The target is the flagellar assembly protein FliW from Micrococcales.

Target sequence: MISSIHFLESLPGLSPATDFDLTSLDDAGLLFSLRGAQDSTRLFAIQPGPYFSEYEPTFGSEVLSALSLDGADDDRRAVLVIVTPSQPDTPATANLLAPLVVNTETGDALQVILEGASWPVRAPLVAA

Starting minibinder sequence: SRRSEIERLLDRLDRVLNPEVPGDPDYDEMEEIMEELKDYGFSVEMVMMYTLEELRARLRAMQ

Structure prediction before any mutation:
């Protein structure tokens, strides 16, 4: 299990940091905290499959190659989506338009904008 | 009491999620609260995904 993520490019609009410590928040390994390694940035992420059964993002070969992945079926490929935790009057949301693609062997990652898709930036999130 | 301890944690969570100064919530404090609530049977998933009112309703049902 990786404990660090290195983004090849910073996350637009979220943080200039590229190095994050990854911590699992739940026993099932579905919820994560990302902490900037050298700043106070905090992000939350989930594995989207259990929460969004129709969500099967695909990535171009340039993305997979940049992450040293051998194709879409590489066992080292993981997908996470950034989550905004619930607010007092608003349920938690997930950014399905811009998933994080991670090489779980190296910790290298990219945030990818899914072209041609109409996935929401703030998809309502309910417990699986 | 157990109930009053949970109430204080939910009040702290409310303040974290509704800061008086505009900006992102203090997510380090949020995680601390989540860990304490876990000891009282509130899973991390519940705390992250339920609204505060839903969490308070769960507390009221714990008798």
């Amino acid at each position: 299990m990786i404990s660090s993520i290195h983004f090849l490019e910073s996350l637009p609009g979220l943080s200039p940091a590229t190095d994050f410590d990854l911590t699992s928040l739940d026993d099932a390994g579905l919820l994560f905290s990302l902490r900037g390694a050298q700043d106070s940035t905090r992000l939350f992420a989930i594995q989207p499959g259990p929460y969004f059964s129709e969500y099967e993002p695909t990535f171009g070969s340039e993305v997979l190659s940049a992450l040293s992945l051998d194709g879409a079926d590489d066992d080292r490929r993981a997908v996470l989506v950034i989550v905004t935790p619930s607010q007092p009057d608003t349920p938690a949301t997930a950014n399905l338009l811009a998933p994080l693609v991670v090489n779980t062997e190296t910790g290298d990652a990219l945030q990818v904008i899914l072209e041609g898709a109409s996935w929401p930036v703030r998809a309502p999130l309910v417990a699986a | 009491s157990r109930r009053s301890e949970i109430e204080r944690l939910l009040d702290r969570l409310d303040r974290v999620l509704n800061p008086e100064v505009p900006g992102d919530p203090d997510y380090d404090e949020m995680e601390e609260i989540m860990e304490e609530l876990k000891d009282y049977g509130f899973s991390v998933e519940m705390v992250m995904m339920y609204t505060l009112e839903e969490l308070r309703a769960r507390l009221r049902a714990m008798q």

All structures here are computer models, and all effects on binding are predicted from them rather than measured.

## Trial 1: D28N and T51I

How do the binder substitutions D28N and T51I together affect binding?

Result: Predicted binding suffers greatly. Originally, Asp28 forms salt bridges with target Arg35 and Arg42, while Thr51, in a loop, rests against target Thr90 and Pro91. The variant cannot be placed reliably, and this trial cannot separate the two substitutions.

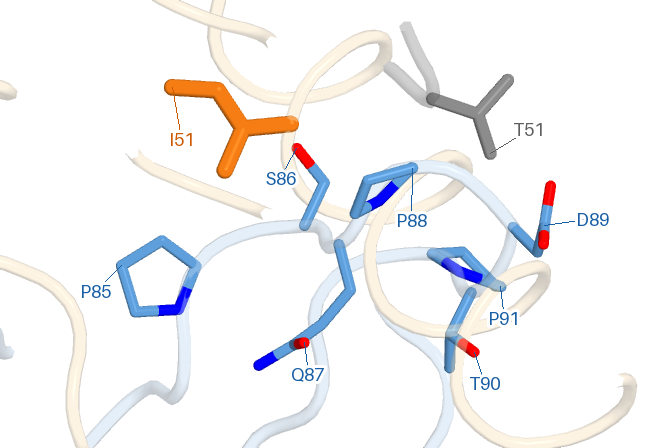
T51I overlaid on the earlier pose beside target residues Pro85 to Pro91, with the old side chain gray, the new orange and the target blue. Dashes in these pictures mark polar contacts in a single prediction; the text counts only contacts that most of the models share.

## Trial 2: V44M

True or false: V44M changes binding very little?

Result: False; predicted binding deteriorates. Both side chains touch target Leu25 from helix 3, but binder Met49 loses target Leu31, even as Glu31 gains a hydrogen bond to target Ser33. The longer methionine may disturb neighbouring packing.

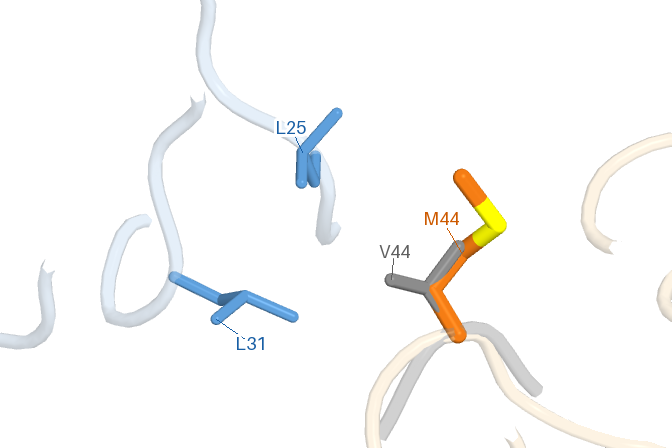
V44M beside target Leu25 and Leu31.

## Trial 3: E45F and L52D

Is the E45F and L52D variant a poorer binder than the starting design?

Result: Yes, it is predicted to be far poorer. Glu45 in helix 3 hydrogen-bonds to target Tyr51 and the Ala128 backbone, which a phenylalanine side chain cannot do. L52D puts a charge where leucine grazed target Gln87 and Pro88. With no dependable model of the complex, either could be responsible.

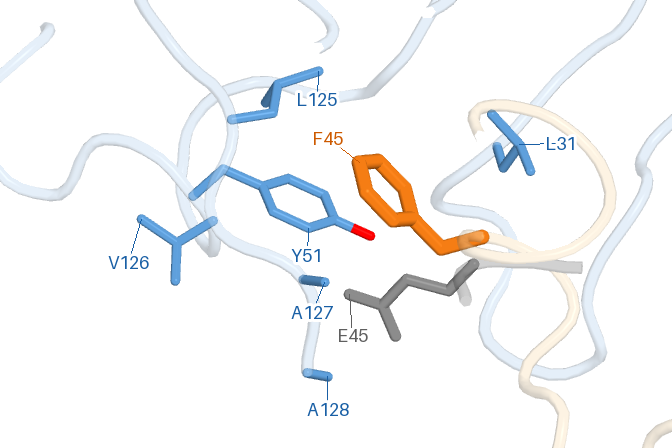
E45F among target Leu31, Tyr51, Ala127 and Ala128.

## Trial 4: T51I

What does T51I alone do to binding?

Result: Predicted binding suffers badly, and no reliable bound arrangement emerges. This substitution is enough to account for the first trial. The spot beside target Thr90 and Pro91 may need threonine's smaller size or its hydroxyl.

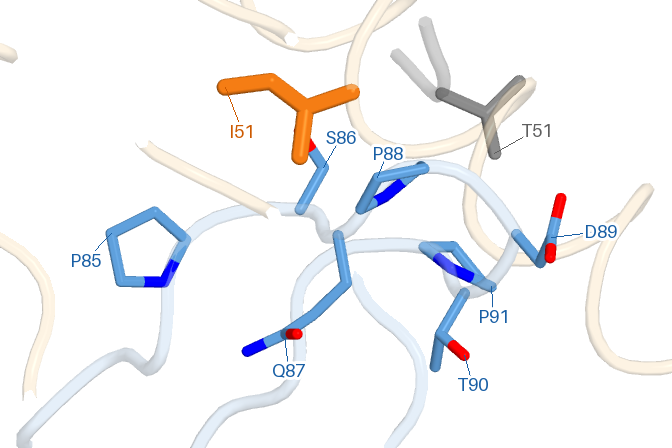
T51I overlaid on the earlier pose, near target Thr90 and Pro91.

## Trial 5: M49F

True or false: M49F makes little difference to binding?

Result: False; predicted binding improves, and M49F is carried forward. At the end of helix 3, phenylalanine keeps methionine's contacts with target Leu31, Tyr51, Ala92, Leu125 and Ala127, and adds a backbone hydrogen bond with Ala92. The rigid ring probably fills this hydrophobic pocket better.

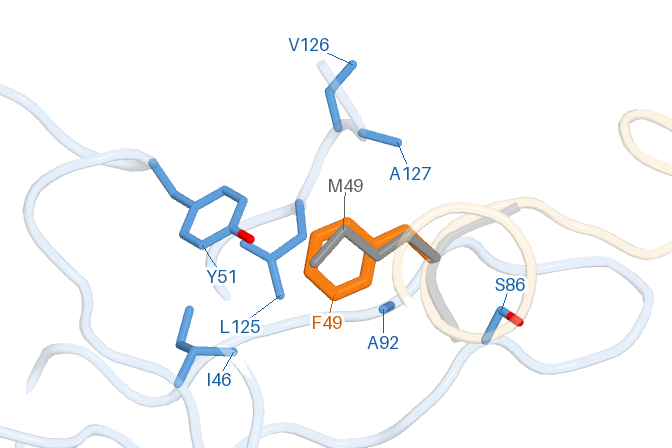
M49F among target Tyr51, Ala92, Leu125 and Ala127.

## Trial 6: Y27L

Is the Y27L variant a poorer binder than the best design so far?

Result: Yes, it is predicted to be poorer. Leucine still meets target Arg42 and Phe44 from helix 2, but binder Phe49 loses its backbone bond and Thr51 its packing. An aromatic ring may suit those flat target side chains and seat the whole binder better.

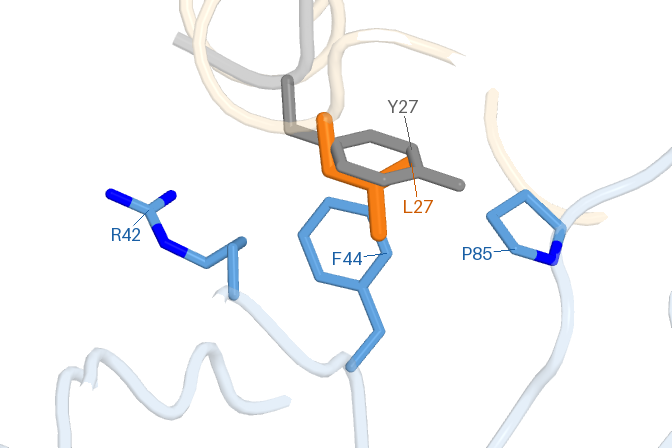
Y27L beside target Arg42, Phe44 and Pro85.

## Trial 7: D28N and E53I

How would you characterise the effect of D28N with E53I?

Result: Modelled binding suffers. Neutral Asn28 trades the salt bridges to target Arg35 and Arg42 for a hydrogen bond to Arg42. Position 53 in helix 4 has little target contact before or after, so the lost charge pairing is the likelier cause, though it is not isolated.

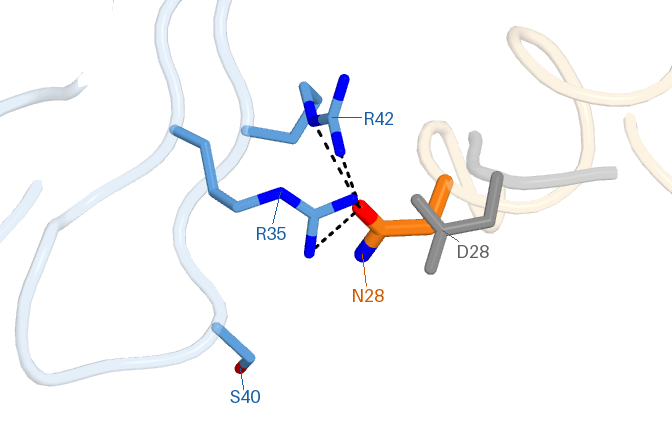
D28N beside target Arg35, Ser40 and Arg42.

## Trial 8: Y50S and L52G

True or false: Y50S with L52G leaves binding much as it is?

Result: False; predicted binding improves, and both are kept. Ser50 gives up tyrosine's contact with target Ala127 but retains its backbone bond to Ser86. Gly52 gains a backbone hydrogen bond with target Pro88, which binder Asp14 now also touches. Smaller residues may let the backbones approach, although neither substitution can be credited alone.

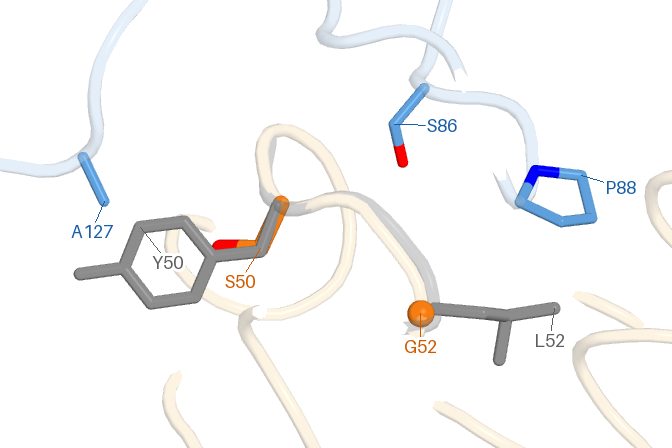
Y50S and L52G with target Ser86, Pro88 and Ala127.

## Trial 9: L17F

Does L17F make a poorer binder than the best design so far?

Result: No, the prediction is an equivalent binder. Either side chain lies against target Gln87 and Pro88 from helix 1, so the ring appears to offer nothing extra. Leu17 stays.

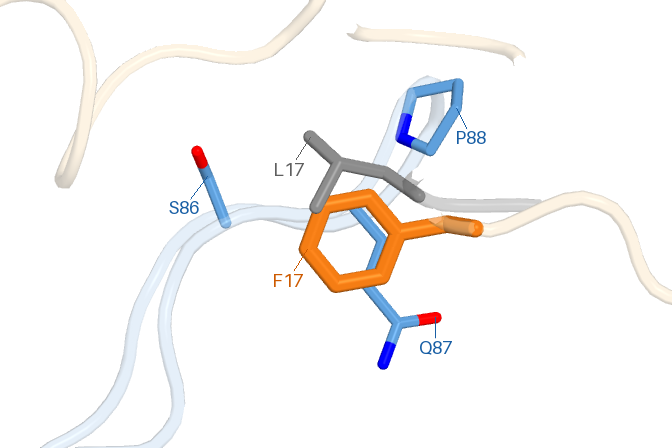
L17F beside target Ser86, Gln87 and Pro88.

## Trial 10: F49Q

What effect does F49Q have on binding?

Result: Predicted binding suffers severely, and the variant's placement is uncertain. Phe49 occupies the pocket lined by target Leu31, Tyr51 and Leu125. Polar glutamine is presumably costly to bury where methionine and phenylalanine both fit.

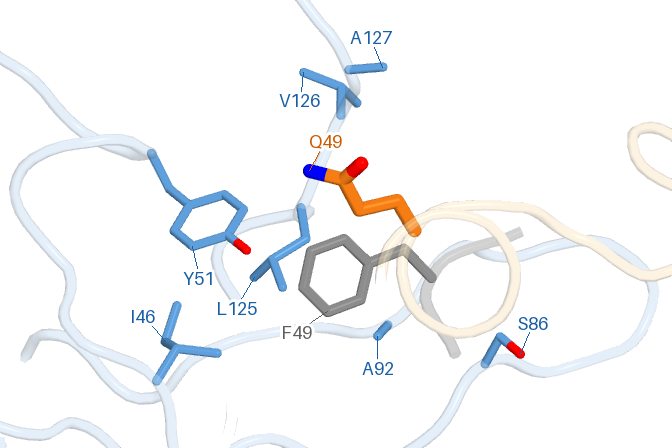
F49Q among target Tyr51, Ala92, Leu125 and Ala127.

## Trial 11: D24G

True or false: D24G hardly changes binding?

Result: False; computed binding improves, and D24G is carried forward. Neither residue at this loop position steadily touches the target. Elsewhere, binder Pro19 gains contact with target Gln87, while Leu17 and Asn18 loosen from target Pro88 and Lys38 loses a salt bridge. The contacts do not explain the gain.

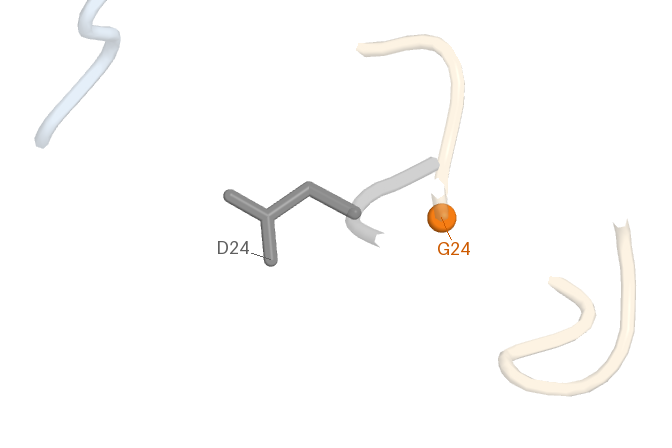
D24G, with no target residue near enough to draw.

## Trial 12: N18D

Is the N18D variant a poorer binder than the best design so far?

Result: No, it is predicted to be equivalent. Both loop residues only brush target Pro88, so the added charge probably has little to act on. Asn18 stays.

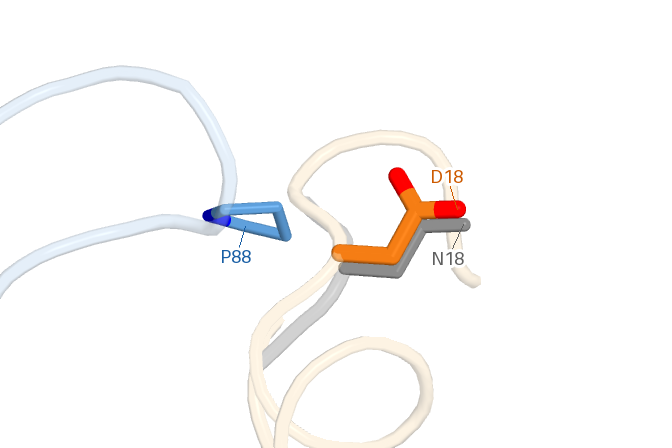
N18D near target Pro88.

## Trial 13: M48L

How would you characterise the effect of M48L?

Result: Predicted binding is essentially unaltered, and Met48 stays. In helix 3, leucine keeps the contact with target Phe44 and the backbone bonds to Ser86, while exchanging target Leu25 for Pro85. A similarly sized hydrophobic residue seems to serve equally well.

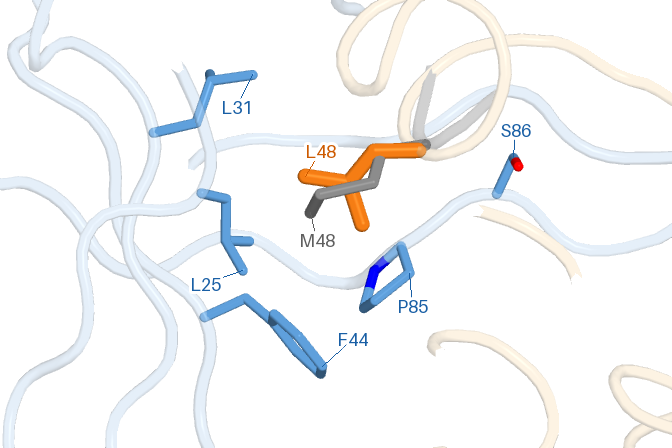
M48L among target Leu25, Phe44, Pro85 and Ser86.

## Trial 14: L17N and M48L

True or false: L17N with M48L changes binding very little?

Result: False; predicted binding deteriorates. Because M48L alone is neutral, L17N is the likely cause, despite its new hydrogen bond to the target Ser86 backbone. That bond may not repay the loss of a hydrophobic side chain, which leucine and phenylalanine both supply.

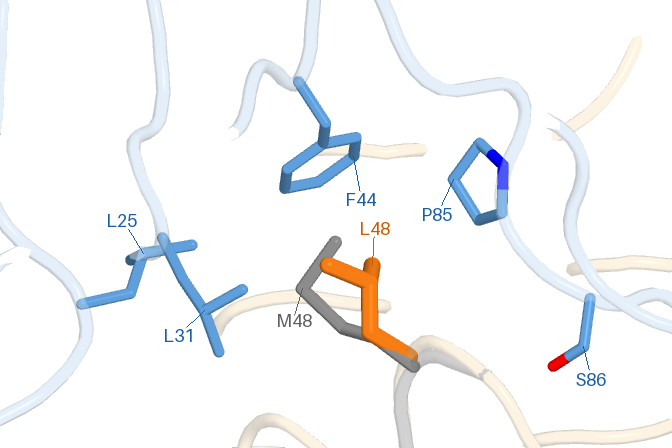
M48L beside target Leu31, Phe44, Pro85 and Ser86.

## Trial 15: R58H

Does R58H make a poorer binder than the best design so far?

Result: No, modelled binding is equivalent. Arg58 in helix 4 only skims target Ala127 and Ala128, and histidine makes no lasting contact, so there is apparently little to lose. Arg58 stays.

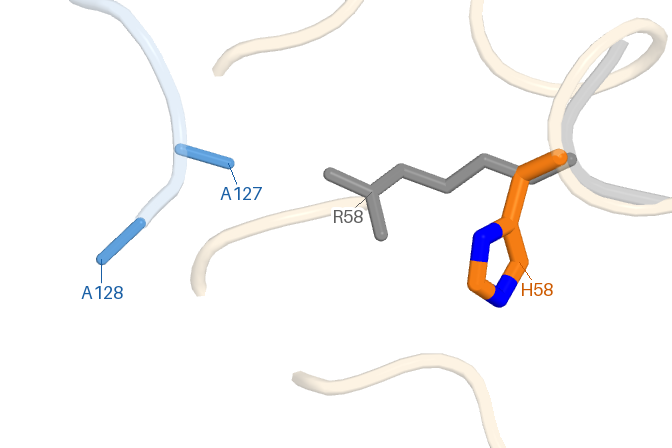
R58H near target Ala127 and Ala128.

## Trial 16: D28A and M48F

What do D28A and M48F together do to binding?

Result: Predicted binding suffers greatly. Ala28 loses the salt bridges to target Arg35 and Arg42, although binder Glu31 picks up Arg35. Phe48 touches more of the target, including Val83 and Thr84, but neighbouring Phe49 loses target Leu31 and its bond to Ala92. Lost charge, crowding or both could be responsible.

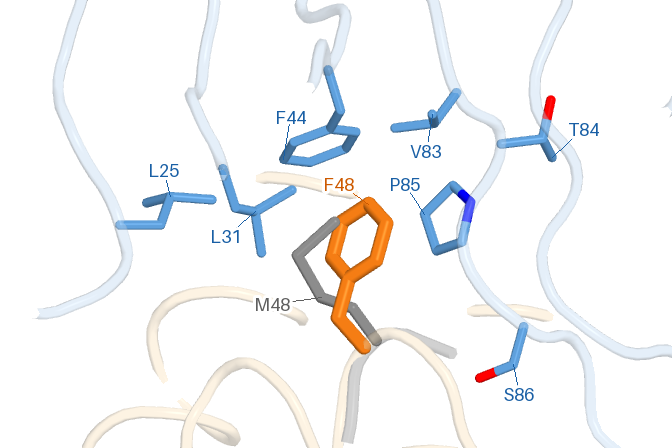
M48F among target Leu31, Phe44, Val83, Thr84 and Pro85.

## Trial 17: E45A and M46E

True or false: E45A with M46E has little effect on binding?

Result: True, as predicted by the model, and neither is kept. Ala45 loses the hydrogen bonds to target Tyr51 and Ala128, while both new helix 3 residues touch target Ala127. Either those bonds matter little or Glu46 compensates.

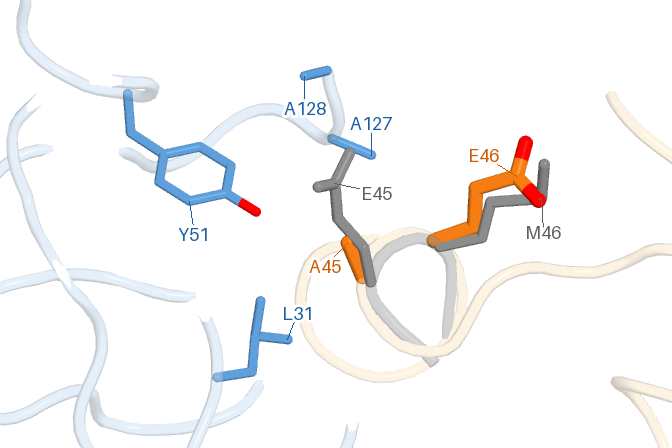
E45A and M46E near target Tyr51, Ala127 and Ala128.

## Trial 18: V44A

Is the V44A variant a poorer binder than the best design so far?

Result: No, it is predicted to be equivalent, and Val44 stays. Alanine still reaches target Leu25. Taken with V44M, this suggests the position tolerates shrinking better than lengthening.

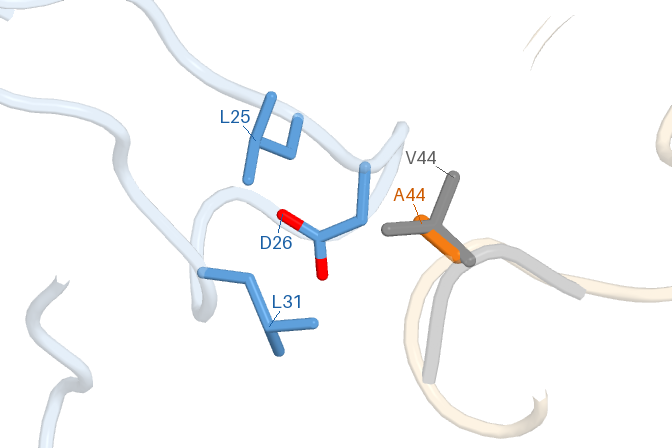
V44A beside target Leu25, Asp26 and Leu31.

## What the predictions favor

The best design carries M49F, Y50S, L52G and D24G, and is predicted to bind far better than the start.

Final sequence: SRRSEIERLLDRLDRVLNPEVPGGPDYDEMEEIMEELKDYGFSVEMVMFSTGEELRARLRAMQ

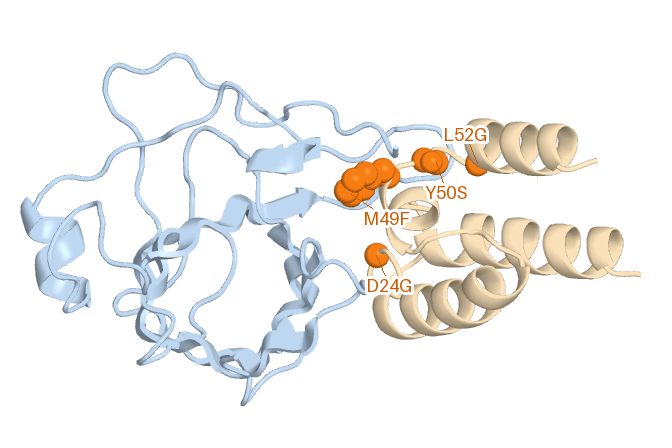
The final complex, with the target pale blue, the binder pale orange and the changed side chains as orange spheres.

The predictions favor a hydrophobic anchor at binder position 49, with phenylalanine the best tried, in the pocket of target Leu31, Tyr51, Ala92, Leu125 and Ala127. Around it, binder positions 47, 48, 50 and 52 use their backbones to hydrogen-bond to the target loop at Ser86 and Pro88. This stretch does best with methionine or leucine at 48, threonine at 51, and the small pair Ser50 and Gly52.

Facing target Arg35, Arg42 and Phe44, the models favor aromatic Tyr27 and, judging from paired substitutions, acidic Asp28. They also prefer a hydrophobic residue at binder position 17, a compact one at 44 and glycine at 24. They argue against polar residues at 17 or 49, isoleucine at 51, methionine at 44, leucine at 27 and, less certainly, removing the charge at 28.